The target is a response regulator from Bacteroidota, or possibly one domain of it.

Target sequence: MEVSIYWSIKSKQYYQYLFYLYRLIWKPIKKLLFIDDEPSLLELAPLMFDEYEVLASNAAGSILNLIEKFNPDIILLDIFMRMGGGLDICQTIKSHPKYASIPVLLMTAGTIKEEFYQYGADGIIEKPFDTPAVMMQISSLIE

Starting binder: NKEEEEEEILKKIAFLILYYIFNLFERGGDEADPEEYFDIALKFVKWYRRIRRAIRRRRRRRRLQ

This is the structural model for those sequences.
Amino acid sequence: MEVSIYWSIKSKQYYQYLFYLYRLIWKPIKKLLFIDDEPSLLELAPLMFDEYEVLASNAAGSILNLIEKFNPDIILLDIFMRMGGGLDICQTIKSHPKYASIPVLLMTAGTIKEEFYQYGADGIIEKPFDTPAVMMQISSLIE
Amino acid sequence: NKEEEEEEILKKIAFLILYYIFNLFERGGDEADPEEYFDIALKFVKWYRRIRRAIRRRRRRRRLQ
Repeated sequence: MEVSIYWSIKSKQYYQYLFYLYRLIWKPIKKLLFIDDEPSLLELAPLMFDEYEVLASNAAGSILNLIEKFNPDIILLDIFMRMGGGLDICQTIKSHPKYASIPVLLMTAGTIKEEFYQYGADGIIEKPFDTPAVMMQISSLIE
Repeated sequence: NKEEEEEEILKKIAFLILYYIFNLFERGGDEADPEEYFDIALKFVKWYRRIRRAIRRRRRRRRLQ
């Protein structure tokens, strides 16, 4: 009787865990576009964000062409690249009739400024990354 | 297209392997350690998702070259 009850409780835990694992198999792999001009960060990004399909690029070509080909679910975009224009790139994305709905998280090693949100950013990430906190931010934006 | 069909086949195989792991647990009776089987199953699912991402990245890289 008590052993049977004990197994019944454990079976319920196993069904819950089984549902969780089956849901993970079915869960779509979300696509993350990582834009930064630091080569070491471009190499690390797929490892840091390993729950996602990551495309890391310095956007030397057209950002809109990258978005069209990759079809990202979210964009992480460095504000202060040597070529400049991280905020301009954010504004370009958010002004686009097709891509404006893609969440954009701006990345900065400097002081977070309220004006960054005026460029349409959906959030701001500090460098160096607090990876658990960043992953929570990403999840909240793309479910 | 072939790439989407291959991904669906891999997903079905992953389901079968997960199902097999839990059947082994159920057949283990009172001696089966539930935490050990859960850990194995979780690691397998994480490995499956990592492989799936690597395949997609390799296919994309091929198309760009």

All structures and changes in binding here are computed from modelled interfaces, not measured.

## Step 1

A14G, F15I, F22L and F38Q all replace nonpolar binder residues: A14 touches target I25, F15 target Y22, I25 and W26, F22 target L18 and L21, and F38 target Y17. With these substitutions, the binder is predicted to bind less avidly, so the start remains the working design. No reliable complex emerges, perhaps because too much hydrophobic surface goes at once.

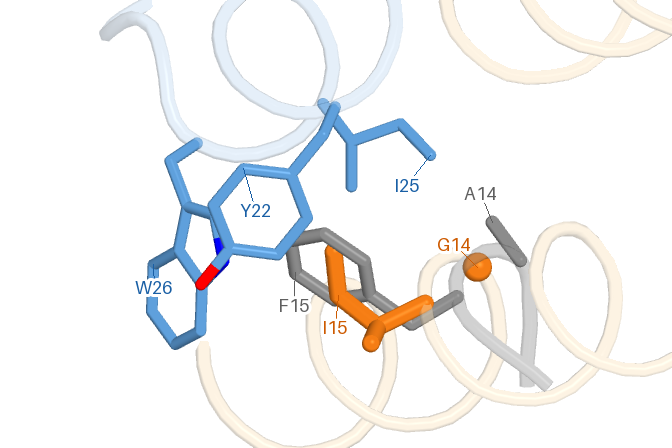
Binder F15I and A14G beside target Y22, I25 and W26, with old side chains gray, new ones orange and target residues blue. Only one of the repeated predictions is pictured each time, with dashes for its possible hydrogen bonds; the text counts only contacts that most of the models share.

## Step 2

Next come L18W, G29E, F38M and R56L. Binder L18 lies against target L18, L21 and I25, G29 grazes target W7, F38 meets target Y17, and R56 salt-bridges target E53. In silico, the set should raise affinity, and it is carried forward.

W18 spreads over target L18, F19, Y22 and I25 and hydrogen-bonds to the L18 backbone. M38 reaches target Y14, Y17 and L18, L56 meets target I29 and E53, and E29 finds no steady partner. Broader nonpolar burial plausibly outweighs the lost salt bridge.

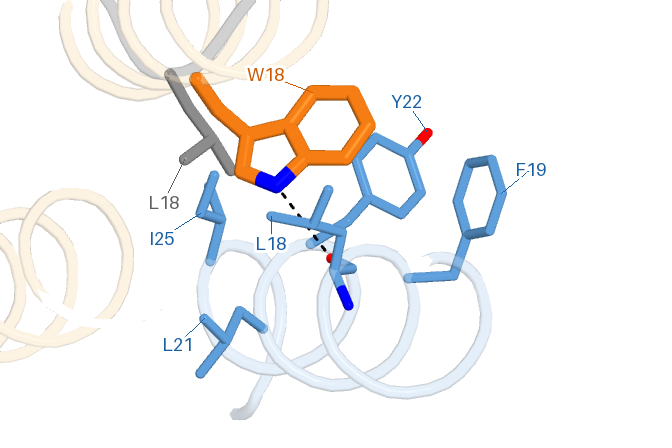
Binder L18W beside target L18, F19, L21, Y22 and I25.

## Step 3

F25W enlarges a ring touching target K10, Y14, Y15 and L18, while E35P replaces a neighbour of target Y14. Against the working design, the pair is predicted to make a much poorer binder and is dropped. The model cannot place it reliably; the indole may crowd the site, or proline may disturb the binder's second helix.

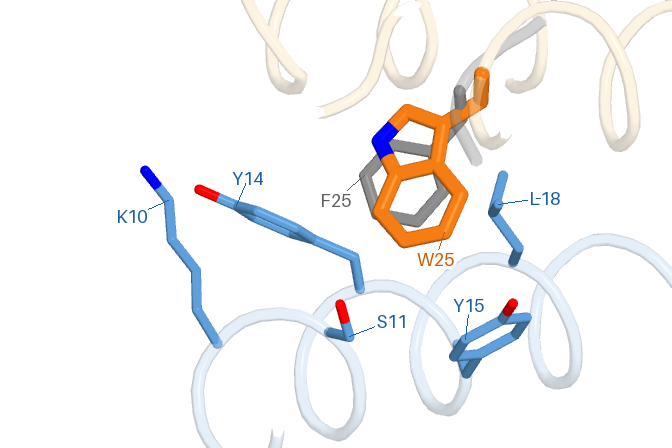
Binder F25W beside target K10, Y14, Y15 and L18.

## Step 4

Y48H and R53Y alter residues that combine packing with backbone hydrogen bonds: Y48 at target I25, and R53 at target D50, alongside I29, E51 and Y52. The way I see it, this is a large predicted loss for binding, and it is discarded. No dependable pose results, though I suspect tyrosine substitutes poorly for arginine beside an acidic loop.

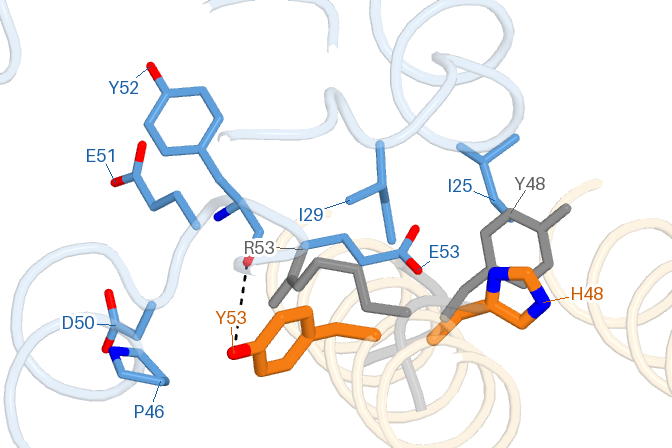
Binder R53Y and Y48H near target I25, I29, D50, E51 and Y52.

## Step 5

W18M removes the indole covering target L18, F19, Y22 and I25, and R49L removes hydrogen bonds to the target backbone at L24, K27 and P28. Predicted binding with the pair worsens sharply, so neither stays. The docking becomes uncertain. Leucine's side chain cannot donate hydrogen bonds and methionine covers less surface; either could matter.

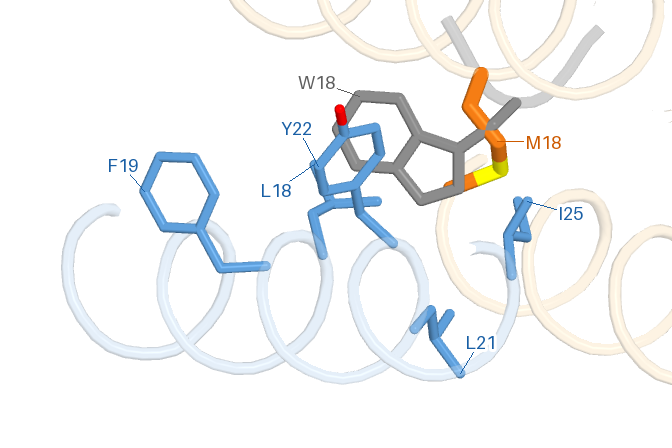
Binder W18M beside target L18, Y22 and I25.

## Step 6

L42A trims a contact with target L21, and R52Q shortens a residue that touches target I29 and hydrogen-bonds to the target's K27 backbone. With both, the binder is expected to bind far less avidly, and the working design stands. Lacking a trustworthy complex, I can only suggest that alanine leaves a cavity or glutamine falls short.

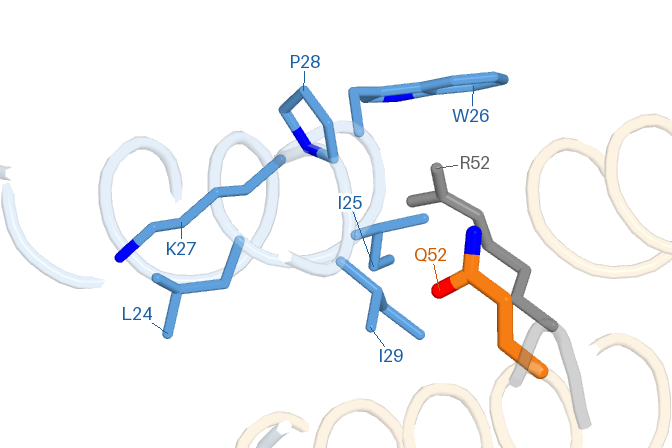
Binder R52Q beside target K27, P28 and I29.

## Step 7

R52Q returns, again replacing the link to target K27 and I29, now with F22K, where the ring rests on target Y15 and L18. In silico, these should lower affinity greatly, and both are dropped. Again no convincing pose appears. R52Q is the shared suspect, but lysine in a hydrophobic patch could be costly by itself.

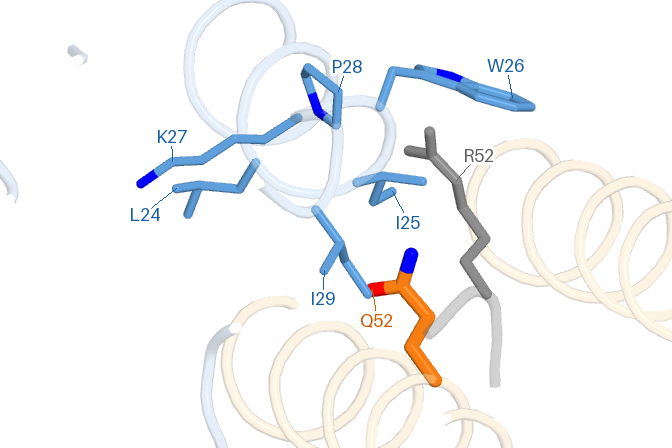
Binder R52Q near target I25, K27 and I29.

## Step 8

F15E replaces a ring now touching target M1 and Y22. R60T replaces an arginine that salt-bridges target E53, hydrogen-bonds to the target's V54 backbone and touches target F70. Against the working design, the pair is predicted to make a better binder, and both are kept.

The pose shifts. E15 lies against target W26, T60 hydrogen-bonds to target E53 while retaining F70, and binder F25 gains target Y17 and L21. The benefit may come from this reseating as much as from either side chain.

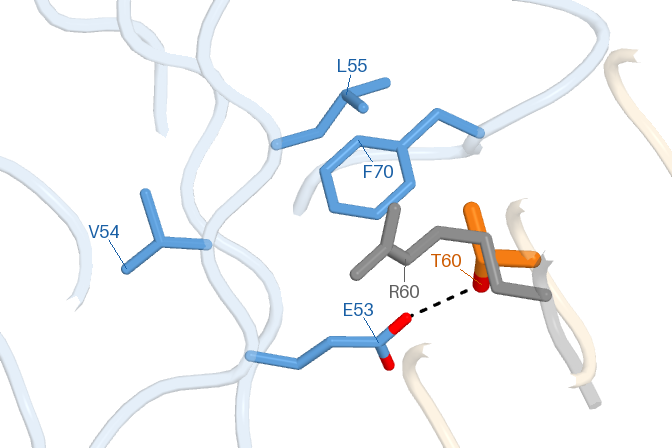
Binder R60T beside target E53, V54 and F70.

## Step 9

F25I removes the ring nestled among target Y14, Y17, L18 and L21, and L64E replaces a contact with target L55 and K69. I read this as a large predicted loss, and it is set aside. I25 of the binder sits instead by target S11, Y14 and Y15, while E64 only brushes the old partners. Nonpolar packing probably suffers at both ends of the interface.

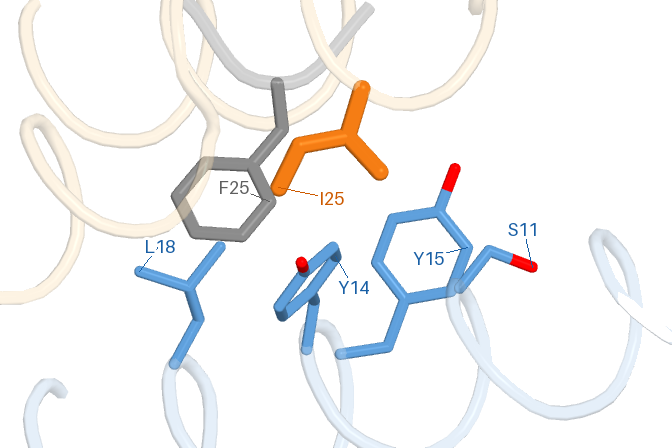
Binder F25I beside target S11, Y14, Y15 and L18, with the old binder laid onto the new pose.

## Step 10

A14G removes a methyl touching target W26, and R57H replaces an arginine that skims target E53 and V54. Predicted binding improves, and this becomes the working design. H57 rests against target E53 and hydrogen-bonds to it, while G14 makes only faint contact. The new bond is a plausible contributor, and glycine is evidently tolerable here despite step 1.

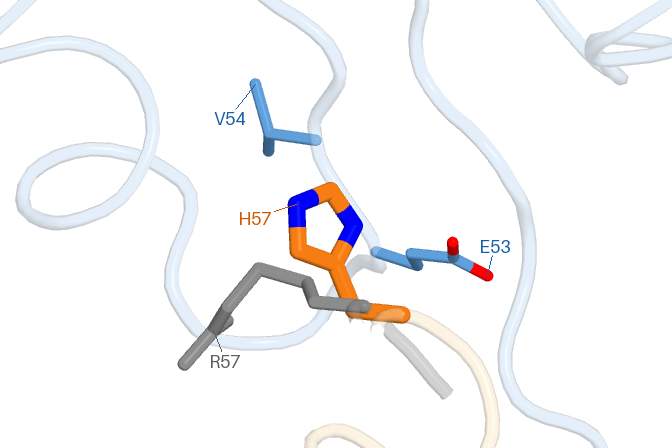
Binder R57H beside target E53 and V54.

## Step 11

E29D shortens a residue now touching target Y14, and R49Q replaces the arginine hydrogen-bonded to the target backbone at L24 and K27. With these, the binder is predicted to bind much less avidly, so they are dropped. D29 loses steady contact, and Q49 keeps only the bond to target L24. Both probably lack reach.

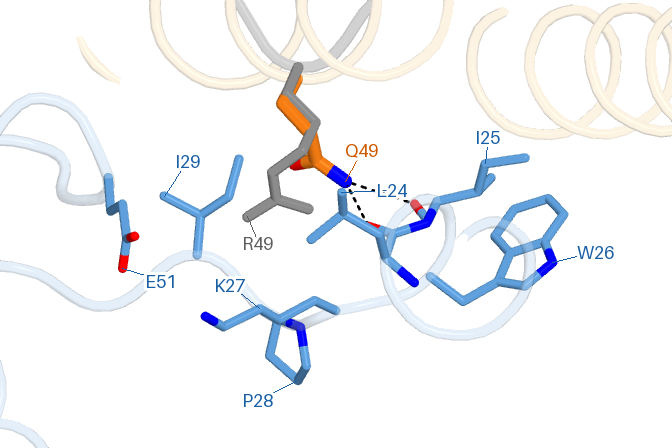
Binder R49Q beside target L24, K27 and P28.

## Step 12

I21V and L24E are peripheral: binder I21 grazes target L18, L21 and I25, and binder L24 has no steady partner. In silico, they should lower affinity, and neither is kept. The new side chains contribute little contact, but binder F25 loses target Y17 and L21, suggesting an indirect effect on how the helix sits.

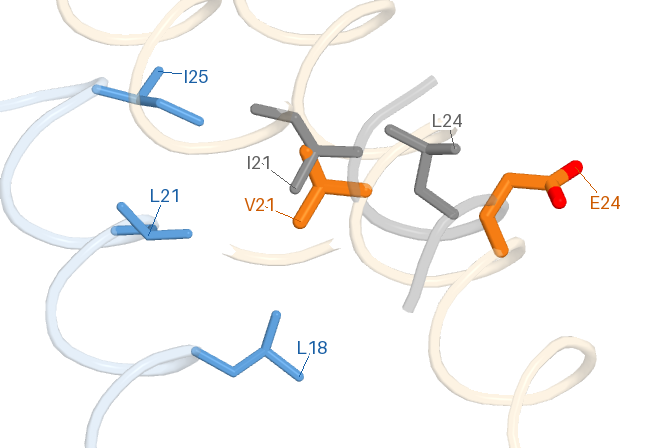
Binder I21V and L24E near target L18, L21 and I25.

## Step 13

This step combines K11F, F25I, L56N and R63W. K11 brushes target W26, F25 fills the patch around target Y17 and L18, L56 touches target I29, and R63 hydrogen-bonds to the target's K69 backbone, close to the like-charged K31. The set is predicted to leave a far poorer binder than the working design and is discarded.

F11 settles against target W26, W63 keeps the backbone bond, and N56 trades target I29 for E53. Binder I25 retains only target L18, which with step 9 suggests that isoleucine cannot replace the ring.

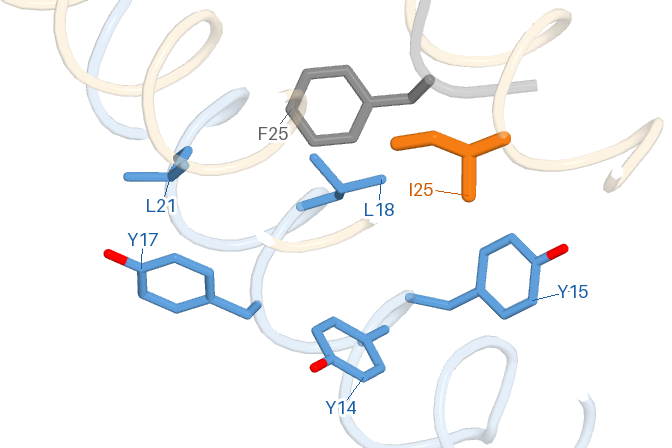
Binder F25I beside target Y14, Y17, L18 and L21.

## Step 14

Here the substitutions are E15D, I17M, L24Y and R52L. E15 touches target W26, I17 skims target I25, binder L24 has no lasting contact, and R52 hydrogen-bonds to the target backbone at I25 and K27. To my eye the prediction is a heavy loss, and nothing carries forward. No pose is dependable, but the loss of arginine's hydrogen-bond donors would fit steps 6 and 7.

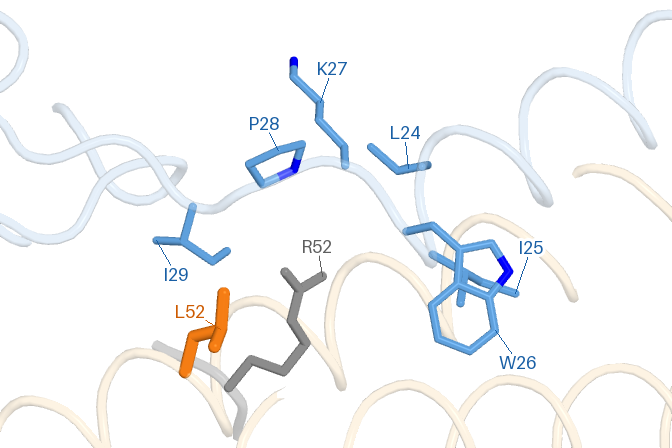
Binder R52L near target I25, K27 and I29, with the variant laid onto the earlier design's pose.

## Step 15

P34N changes a proline grazing target K10, and R49D replaces the arginine bonded to target L24 and K27. Computed binding worsens greatly, so the working design stays. The complex is unresolved, but aspartate should suit backbone carbonyls poorly. Like leucine and glutamine, it lacks arginine's long reach and guanidinium group.

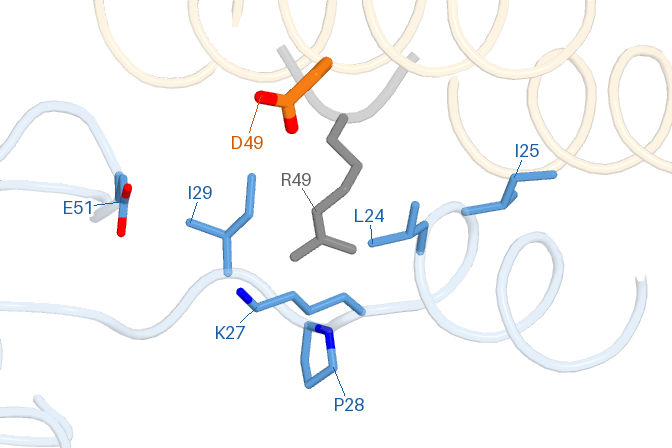
Binder R49D beside target L24, K27 and P28.

## Step 16

G14P, I21L, L56R and T60N come together. G14 skims target I25 and W26, I21 skims target L18, L21 and I25, L56 touches target I29, and T60 engages target E53 and F70. This binder is expected to bind far less avidly and is not kept.

P14 gains contact but probably strains its helix, while L21 and R56 of the binder only graze the target. N60 still bonds to target E53 but leaves F70, and binder H57 loses its hydrogen bond.

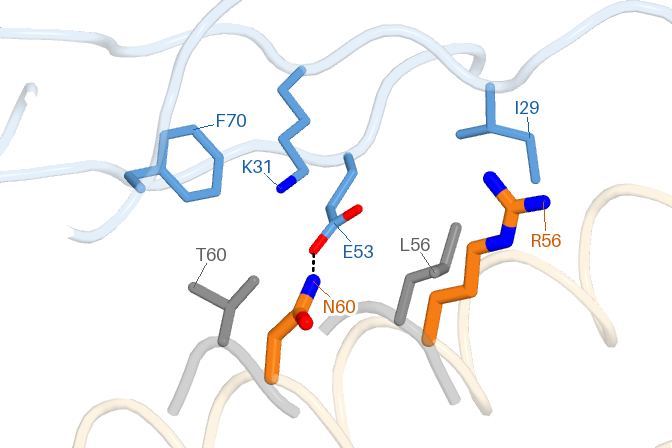
Binder T60N and L56R near target I29, E53 and F70.

## Step 17

L56H replaces the leucine on target I29, and H57R removes the histidine bonded to target E53. In silico, the pair should lower affinity, and it is dropped. H56 still meets target I29, but R57 hardly reaches target E53. This mirrors step 10 and supports histidine at 57, without isolating it.

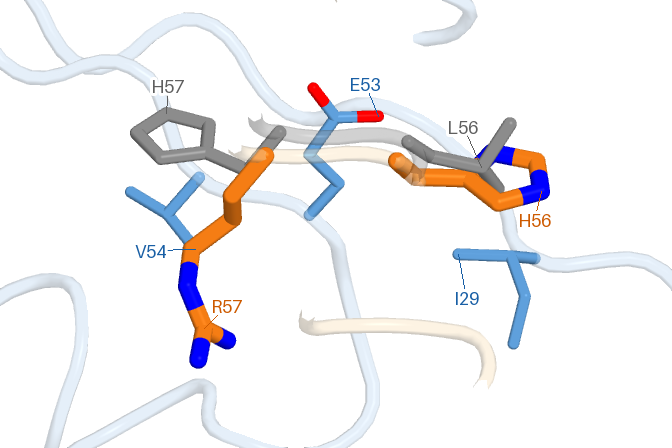
Binder H57R and L56H beside target I29, E53 and V54.

## Step 18

The substitutions are K11D, E29G, E31K and T60E. K11 brushes target W26, E29 touches target Y14, E31 grazes target K10, and T60 engages target E53 and F70. Against the working design, they are predicted to give a much poorer binder, and none stays.

Binder D11, G29 and K31 make little or no contact. E60 salt-bridges target K31 but sits near target E53, which loses its bond to binder H57. Repulsion may outweigh the new ion pair.

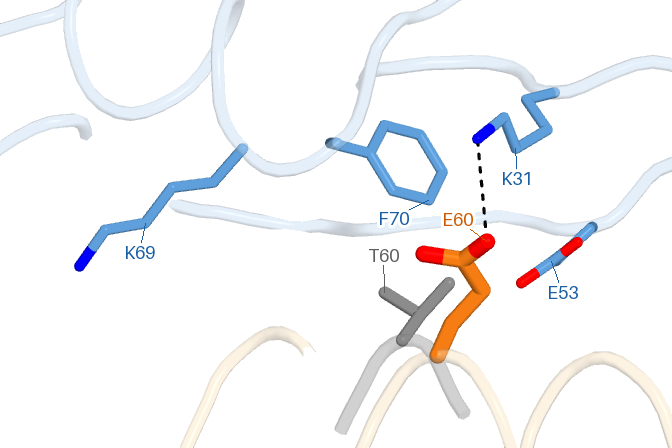
Binder T60E beside target K31, E53 and F70.

## What the target wants

The best design is that of step 10, carrying A14G, F15E, L18W, G29E, F38M, R56L, R57H and R60T. It has a confidently modelled interface and is predicted to bind far better than the start.

Final binder: NKEEEEEEILKKIGELIWYYIFNLFERGEDEADPEEYMDIALKFVKWYRRIRRAILHRRTRRRLQ

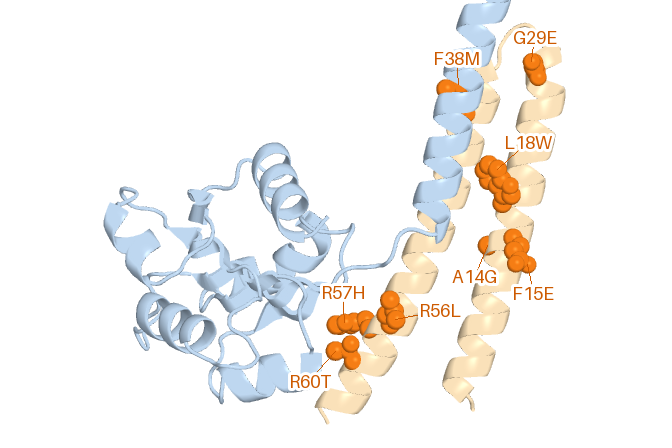
The final complex, target pale blue and binder pale orange, with side chains changed from the start as orange spheres.

Substitutions always came in groups, so single-position preferences are inferences. The predictions favor broad nonpolar cover of the target helix from Y14 to I25, supplied by binder W18, F22, F25, M38, L42, V45 and Y48, with phenylalanine preferred at 25. They favor arginines at binder 49, 52 and 53, which hydrogen-bond to the target backbone at L24, I25, K27 and D50. Further along, they favor leucines at binder 56 and 64 against target I29 and L55, and compact hydrogen-bonding residues, binder H57 and T60, at target E53.

They disfavor shortening those arginines, shrinking or charging the central hydrophobic residues, adding helical prolines, and placing an acid beside target E53.